# A nanobody against a HicB-like antitoxin

The starting design is a nanobody of 125 residues that rests all three CDR loops on its target, a bacterial HicB-like antitoxin domain-containing protein. Every structure and binding effect here is computed, and none is measured.

Target sequence: MKDVNYYDALPWEVQIERDLRKDGSIYYVARHPEFGPVSGPIGTGSTPEEALVELREARRSLIRVLLERGDSIPDPRPVKAAVS

Starting design: QVQLQESGGGLVQAGGSLRLSCAASGRTLIIRTIGWFRQAPGKEREFVATITWFTGRTYYTDSVKGRFTISRDNAKNTVYLQMNSLKPDDTAVYYCAAGVGRPDPTTDESDYQYWGQGTQVTVSS

Folding the sequences together gives this model.
């Protein structure tokens, strides 16, 4: 059975961007693009490392919800051609 | 598109407690934060509390710290505001709101795109 730990261990791509809060301070936003443009997990933090920690927490929580609903979960692994 | 519906308001004596619920429906996977705001008669609407949808980080306005607790249940698409030690100054219409644009929690109501219709809380002395 595929569970949260199975999906959490997949090779998700990470995108990190530097952005500004409304007060002008710098923070970092981390995402996994495989979830699509609007529904993916997001982590934030004052450093890239903090954003990555939060991203993993968000990813695990989102996967848990998707599994409970029976919704599809993206597969970040390459299509069969990448295996050969 | 997200729809929000508040419930749990009512009349309570000072020192009492109420628990508000905010049920989300529609495209709930786009929600980043849920916030509670309140508006007393003749006053501007003000921030009360916010929680990040998937990670559960919370922020409170100073006047409610230690008395109010915000929580969420992602499986039920619901956010709760537990209000203890209520004071007459807490009397207001309470609104829940969903933010989908900014990834960080915010106290600014202009960062929340979807709003419930509000639920009245009245605290008598």
């Amino acid at each position: 059975m595929k569970d949260v730990n199975y999906y959490d261990a997949l090779p998700w791509e990470v995108q990190i961007e530097r952005d500004l809060r409304k007060d002008g301070s710098i923070y970092y936003v981390a995402r996994h693009p495989e979830f699509g443009p609007v529904s993916g997990p997001i982590g934030t933090g004052s450093t890239p490392e903090e954003a990555l920690v939060e991203l993993r927490e968000a990813r695990r929580s989102l996967i848990r919800v998707l599994l409970e609903r029976g919704d599809s979960i993206p597969d970040p692994r390459p299509v069969k051609a990448a295996v050969s | 598109q997200v729809q929000l519906q508040e419930s749990g308001g009512g009349l309570v004596q000072a020192g009492g407690s109420l628990r508000l619920s905010c049920a989300a429906s529609g495209r709930t996977l786009i929600i980043r934060t849920i916030g509670w705001f309140r508006q007393a008669p003749g006053k501007e609407r003000e921030f009360v509390a916010t929680i990040t949808w998937f990670t559960g980080r919370t922020y409170y306005t100073d006047s409610v710290k230690g008395r109010f607790t915000i929580s969420r249940d992602n499986a039920k698409n619901t956010v709760y505001l537990q209000m203890n030690s209520l004071k007459p100054d807490d009397t207001a219409v309470y609104y829940c709101a969903a933010g989908v644009g900014r990834p960080d929690p915010t106290t600014d109501e202009s960062d929340y795109q979807y709003w419930g219709q509000g639920t009245q809380v009245t605290v008598s002395s």

Numbering is sequential along each chain, with no antibody scheme. In CDR1, R32 hydrogen-bonds to the backbone of target G40. In CDR2, F54 lies on a target helix at A58, S61 and L62, while R57 pairs with target E54. In CDR3, P103 covers target strand residues Y27 and V29, and D108 and D111 form salt bridges with target K22.

Each trial mutates the parent sequence, meaning the best design so far.

## Charged and polar contacts of the three loops

Trial 1. Is it worth changing L to I at position 29, R to Y at position 57 and D to F at position 108?

Result: Probably not; binding is predicted to fall sharply. The variant has no reliable placement, so its new contacts are unknown. In the parent sequence, L29 only grazes the target, but R57 and D108 form salt bridges with target E54 and K22. Uncharged aromatics cannot replace those, which may explain the loss.

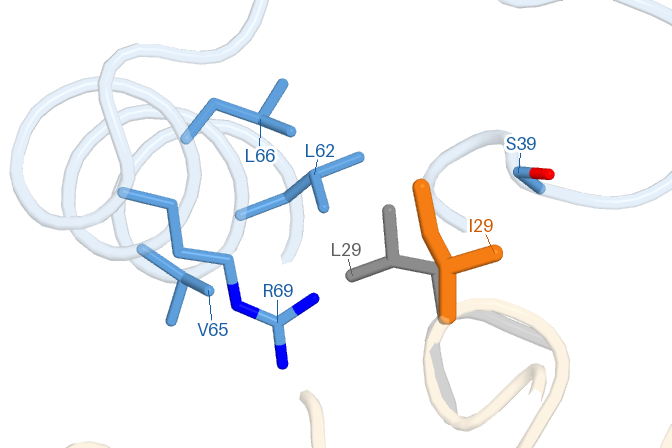
L to I at position 29, overlaid on the earlier pose near target S39, L62, V65, L66 and R69, with the old side chain gray, the new one orange and target residues blue. These views use one predicted model apiece and draw its polar contacts as dashes; the discussion ignores those that don't recur across predictions.

Trial 2. How does a binder with R to Y at position 32, R to W at position 102 and D to R at position 104 compare with the parent sequence?

Result: It probably underperforms by a wide margin, and its pose is uncertain. The original side chains hydrogen-bond to the target's G40 backbone, L20 backbone and Y27, respectively. All change in shape and charge together, so none can be singled out.

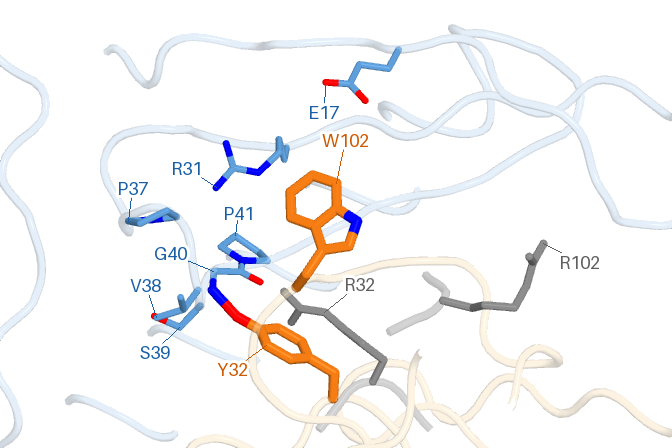
R to Y at position 32 and R to W at position 102, with target E17, R31 and P37 through P41.

Trial 3. Do T to K at position 52 and S to D at position 110 make a better binder?

Result: Yes, by prediction, and this variant becomes the parent sequence. T52 has no stable contact, whereas the longer, positive K52 hydrogen-bonds to target T44 and forms a salt bridge with target E54. Position 110 gives up a faint touch on target K22. The lysine is the likelier contributor, though it is not tested alone.

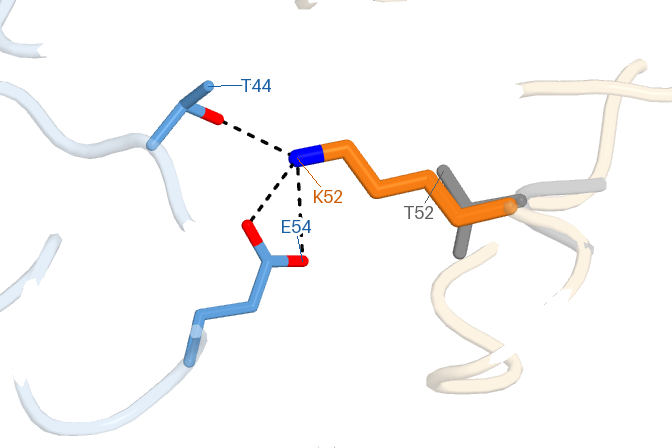
T to K at position 52, with target T44 and E54.

## CDR1 and the acidic side of CDR3

Trial 4. Which way does affinity shift with R to H at position 27, L to P at position 29 and R to F at position 32?

Result: Downward; affinity likely drops steeply, and no dependable pose emerges. R27 and L29 only brush the target, while R32 now hydrogen-bonds to the backbone of target V38 and G40. Phenylalanine cannot supply those bonds, and proline may also distort CDR1.

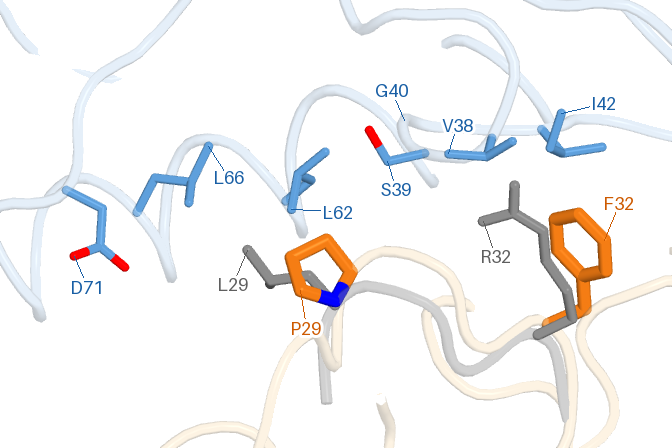
R to F at position 32 and L to P at position 29, with target V38, S39, G40, I42, L62, L66 and D71.

Trial 5. What do R to L at position 32 and D to W at position 108 do to affinity?

Result: They are predicted to reduce it greatly. L32 still leans on target I42 but loses the backbone hydrogen bonds. W108 lies against target K22 without a salt bridge. Nonpolar contact seems a poor trade for these polar interactions.

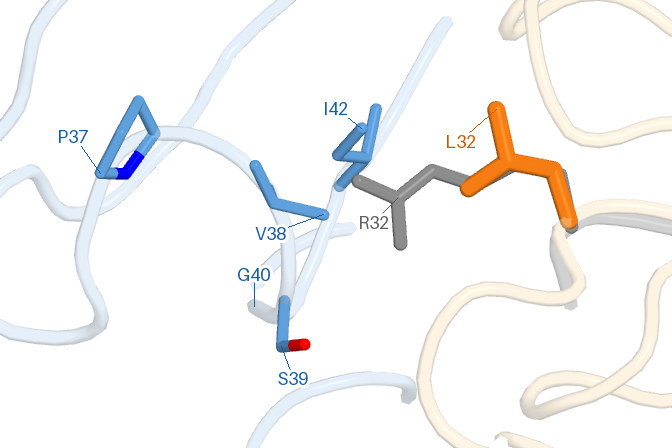
R to L at position 32, with target P37 through G40 and I42.

Trial 6. Does D to N at position 108 disrupt association with the target?

Result: Yes, modelled association weakens. Asparagine keeps roughly the shape of aspartate without its charge, and the salt bridge with target K22 fades to a slight touch. Binder D104 also loses its hydrogen bond to target Y27. This lone mutation suggests that the charge at 108 matters.

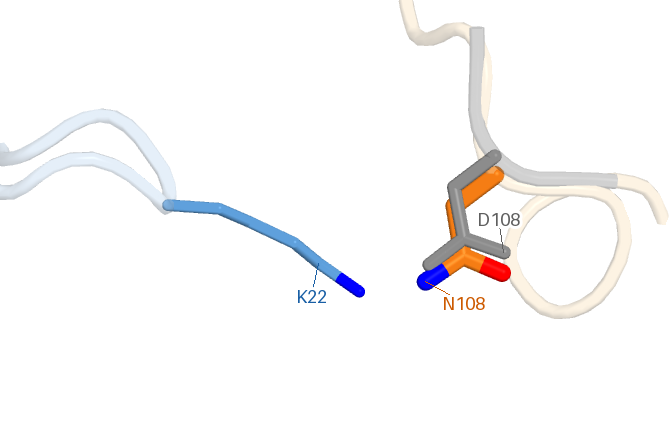
D to N at position 108, with target K22.

## The helix face and the neighbouring strands

Trial 7. Is it worth changing I to R at position 30 and T to E at position 55?

Result: Probably not; weaker binding is predicted. R30 loses most of the packing that isoleucine has on target V38. T55 hydrogen-bonds to target E54, whereas E55 puts a negative charge beside it. Repulsion is a plausible cause, though either mutation could contribute.

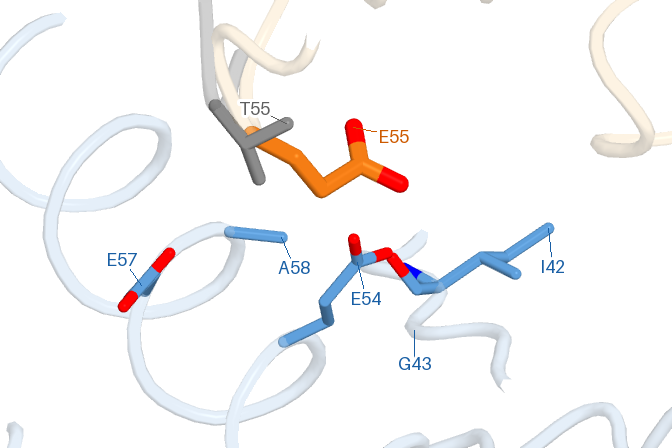
T to E at position 55, with target I42, G43, E54, E57 and A58.

Trial 8. How do I to S at position 30, R to N at position 32 and K to R at position 52 fare against the parent sequence?

Result: The variant probably does much worse. S30 shifts from target V38 to S39. The shorter N32 touches target I42 but makes no hydrogen bonds to the target backbone. R52 keeps the salt bridge with target E54 but loses the bond to target T44, and binder R57 loses its own bridge to that glutamate. The damage may well be shared.

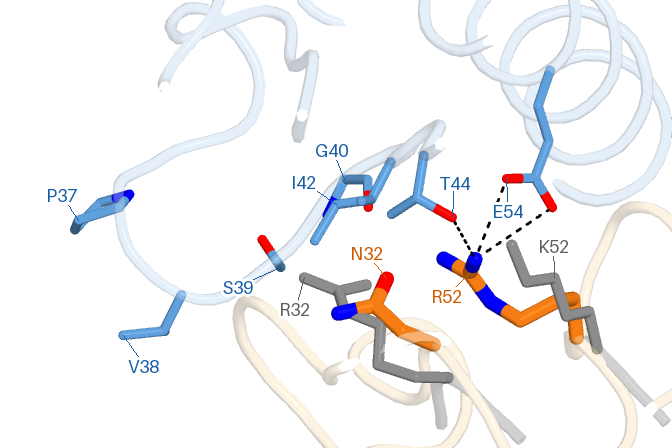
R to N at position 32 and K to R at position 52, with target P37 through G40, I42, T44 and E54.

Trial 9. Does D to N at position 104 make a better binder?

Result: No, a worse one is expected. N104 stays against target Y27 but no longer hydrogen-bonds to it. Binder P103 loses contact with target V29, and binder R102 swaps its bond to the target L20 backbone for salt bridges with target E17 and D19. The aspartate may help hold CDR3 in position.

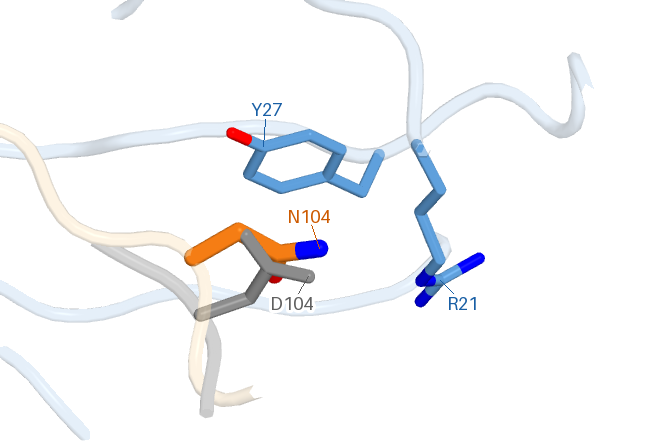
D to N at position 104, with target R21 and Y27.

Trial 10. Which way does T to A at position 55 shift affinity?

Result: Upward; affinity likely rises, and the mutation joins the parent sequence. A55 still sits on target E54 and A58, although threonine's hydrogen bond is gone. Binder framework residues R72 and N74 now reach target S61 and V65, so the smaller side chain may let the nanobody settle against the helix. The gain comes despite binder R57 losing its bridge to target E57 and binder D104 its bond to target Y27, so that bond alone may not explain trial 9.

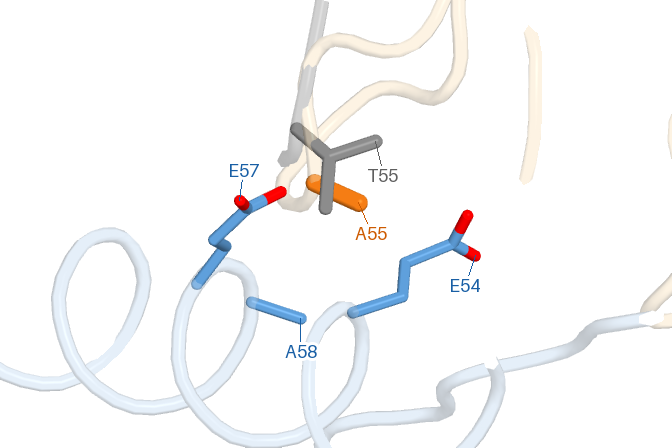
T to A at position 55, with target E54, E57 and A58.

Trial 11. What do L to S at position 29 and F to N at position 54 do to affinity?

Result: They lower predicted affinity drastically, leaving no trustworthy pose. In the parent sequence, L29 rests on target R69, and F54 covers target A58, S61 and L62. Smaller polar side chains would probably leave these surfaces poorly covered.

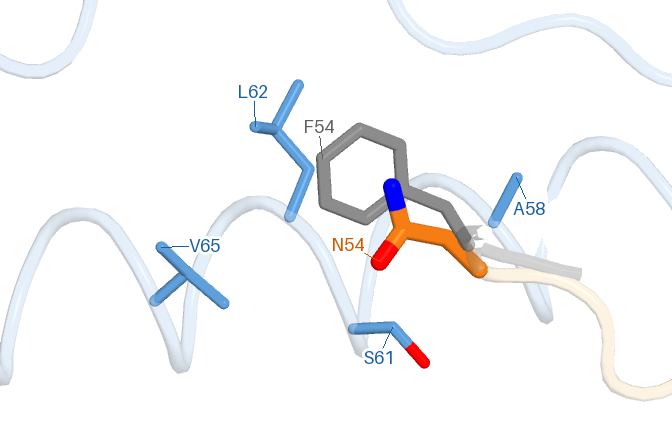
F to N at position 54, overlaid on the earlier pose near target A58, S61, L62 and V65.

## The rim of the interface

Trial 12. Do T to S at position 33 and E to P at position 109 disrupt association?

Result: No, computed association is about the same, and the parent sequence stays. Neither position holds a lasting target contact before or after. Binder P103 loses its contact with target I42 at no evident cost.

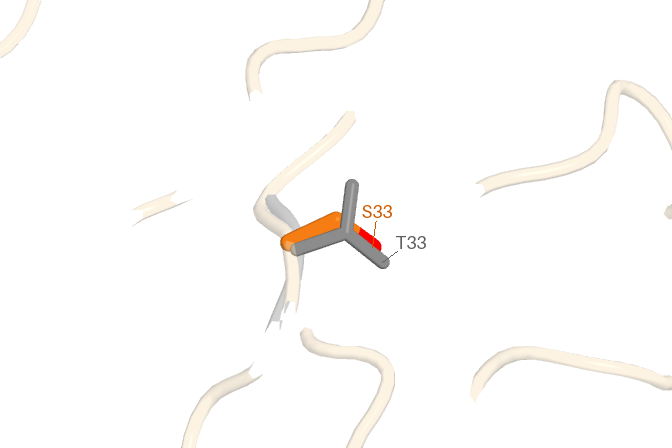
T to S at position 33, with no target residue close enough to draw.

Trial 13. Is it worth changing I to S at position 30, G to N at position 99 and P to I at position 105?

Result: Probably, yes. A gain in binding is predicted, and all three enter the parent sequence. S30 only skims target V38 and S39, while positions 99 and 105 have no consistent target contact either way. The contacts do not explain the gain. S30 also appears in trial 8, which suggests that the other mutations drive that loss.

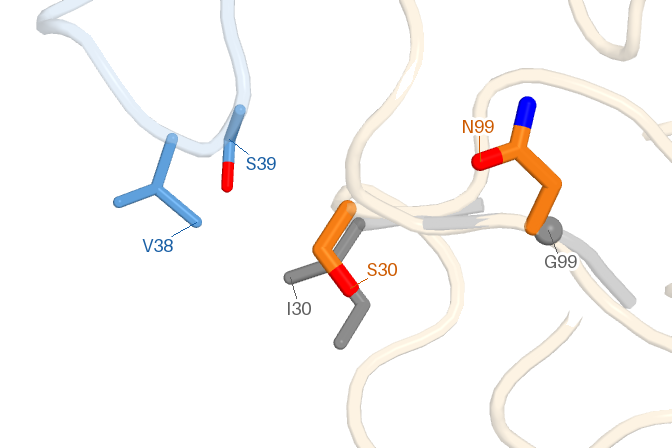
I to S at position 30 and G to N at position 99, with target V38 and S39.

## Packing by CDR2 and CDR3

Trial 14. How does a binder with T to D at position 28, A to W at position 55 and R to L at position 102 compare with the parent sequence?

Result: It probably falls far short. D28 gains a salt bridge with target R69, while L102 gives up a light contact with target L20 through K22. W55 lies on target E54 and E57 instead of E54 and A58, and binder R72 loses its bond to target S61. The bulky ring may prop the binder off the helix.

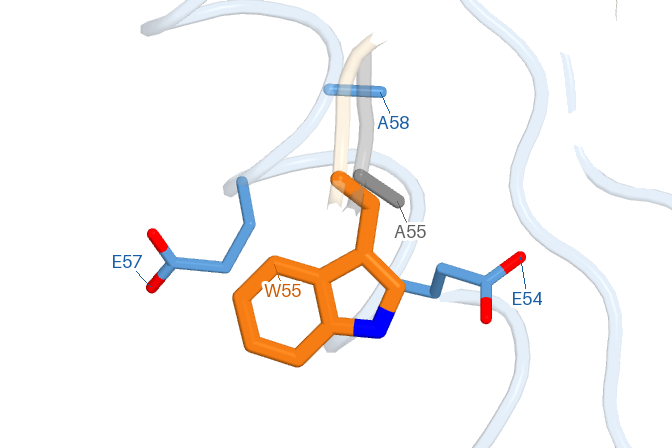
A to W at position 55, with target E54, E57 and A58.

Trial 15. Does A to P at position 55 make a better binder?

Result: No, the prediction is for a far worse one. P55 touches target E54, E57 and A58, and binder F54 gains contact with target V65. However, the F54 backbone loses its hydrogen bond to target S61. Proline restricts backbone geometry and probably reshapes this turn.

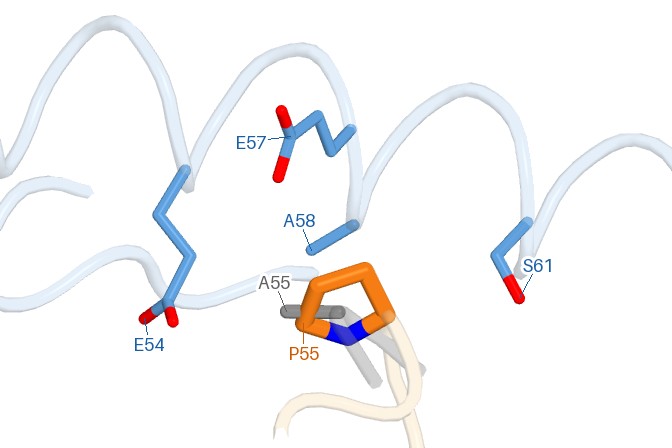
A to P at position 55, with target E54, E57, A58 and S61.

Trial 16. Which way does affinity move with F to S at position 54 and P to S at position 103?

Result: Downward; a large drop is likely. S54 keeps the backbone bond to target S61 but packs only against target A58. S103 loses target V29 and I42 and hardly reaches Y27. Both changes remove nonpolar packing, the probable cost.

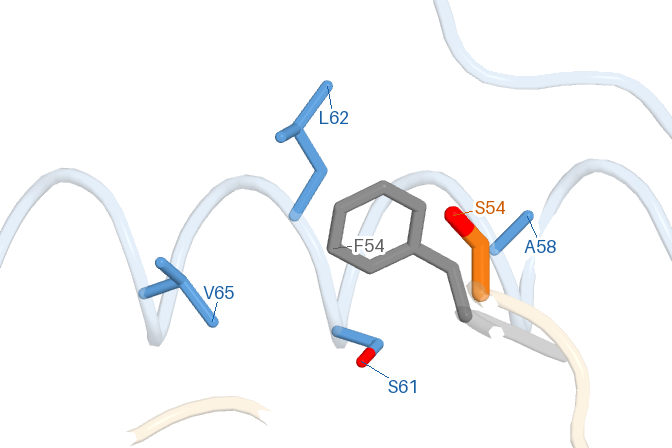
F to S at position 54, with target A58, S61, L62 and V65.

## The whole interface

The best design comes from trial 13 and carries S30, K52, A55, N99, I105 and D110. It is predicted to bind far better than the start, with a confidently modelled interface.

Final design: QVQLQESGGGLVQAGGSLRLSCAASGRTLSIRTIGWFRQAPGKEREFVATIKWFAGRTYYTDSVKGRFTISRDNAKNTVYLQMNSLKPDDTAVYYCAANVGRPDITTDEDDYQYWGQGTQVTVSS

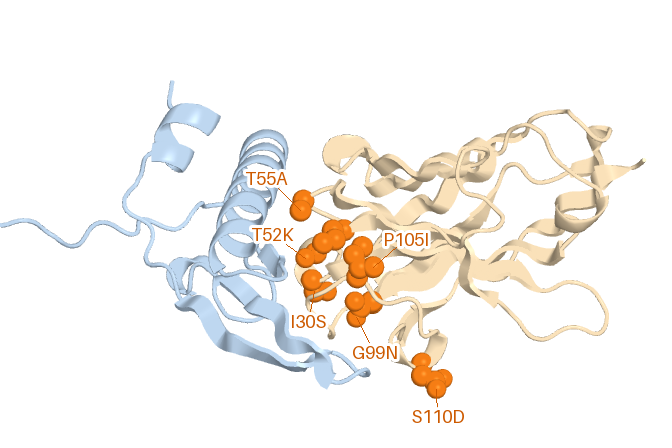
The final complex, with the target pale blue, the binder pale orange and side chains that differ from the start as orange spheres.

The predictions favor matching the target's charges. Binder K52 and R57 meet target E54 and T44. Binder D108 and D111 meet target K22, and D104 now pairs with target R21 and hydrogen-bonds to T44. They also favor keeping arginine at 32 to reach the target backbone near V38, although it is only ever replaced alongside other residues.

For packing, they favor an aromatic at 54 on target A58, S61 and L62, and proline at 103 on target Y27, V29 and I42. Position 55 does best with a small alanine, accompanied by framework contacts from R72 and N74 to the helix. The changes to avoid are neutralizing D104 or D108, putting proline at 55 and, on evidence from combined mutations, placing an acid or a bulky ring at 55 or small polar residues at 54 and 103.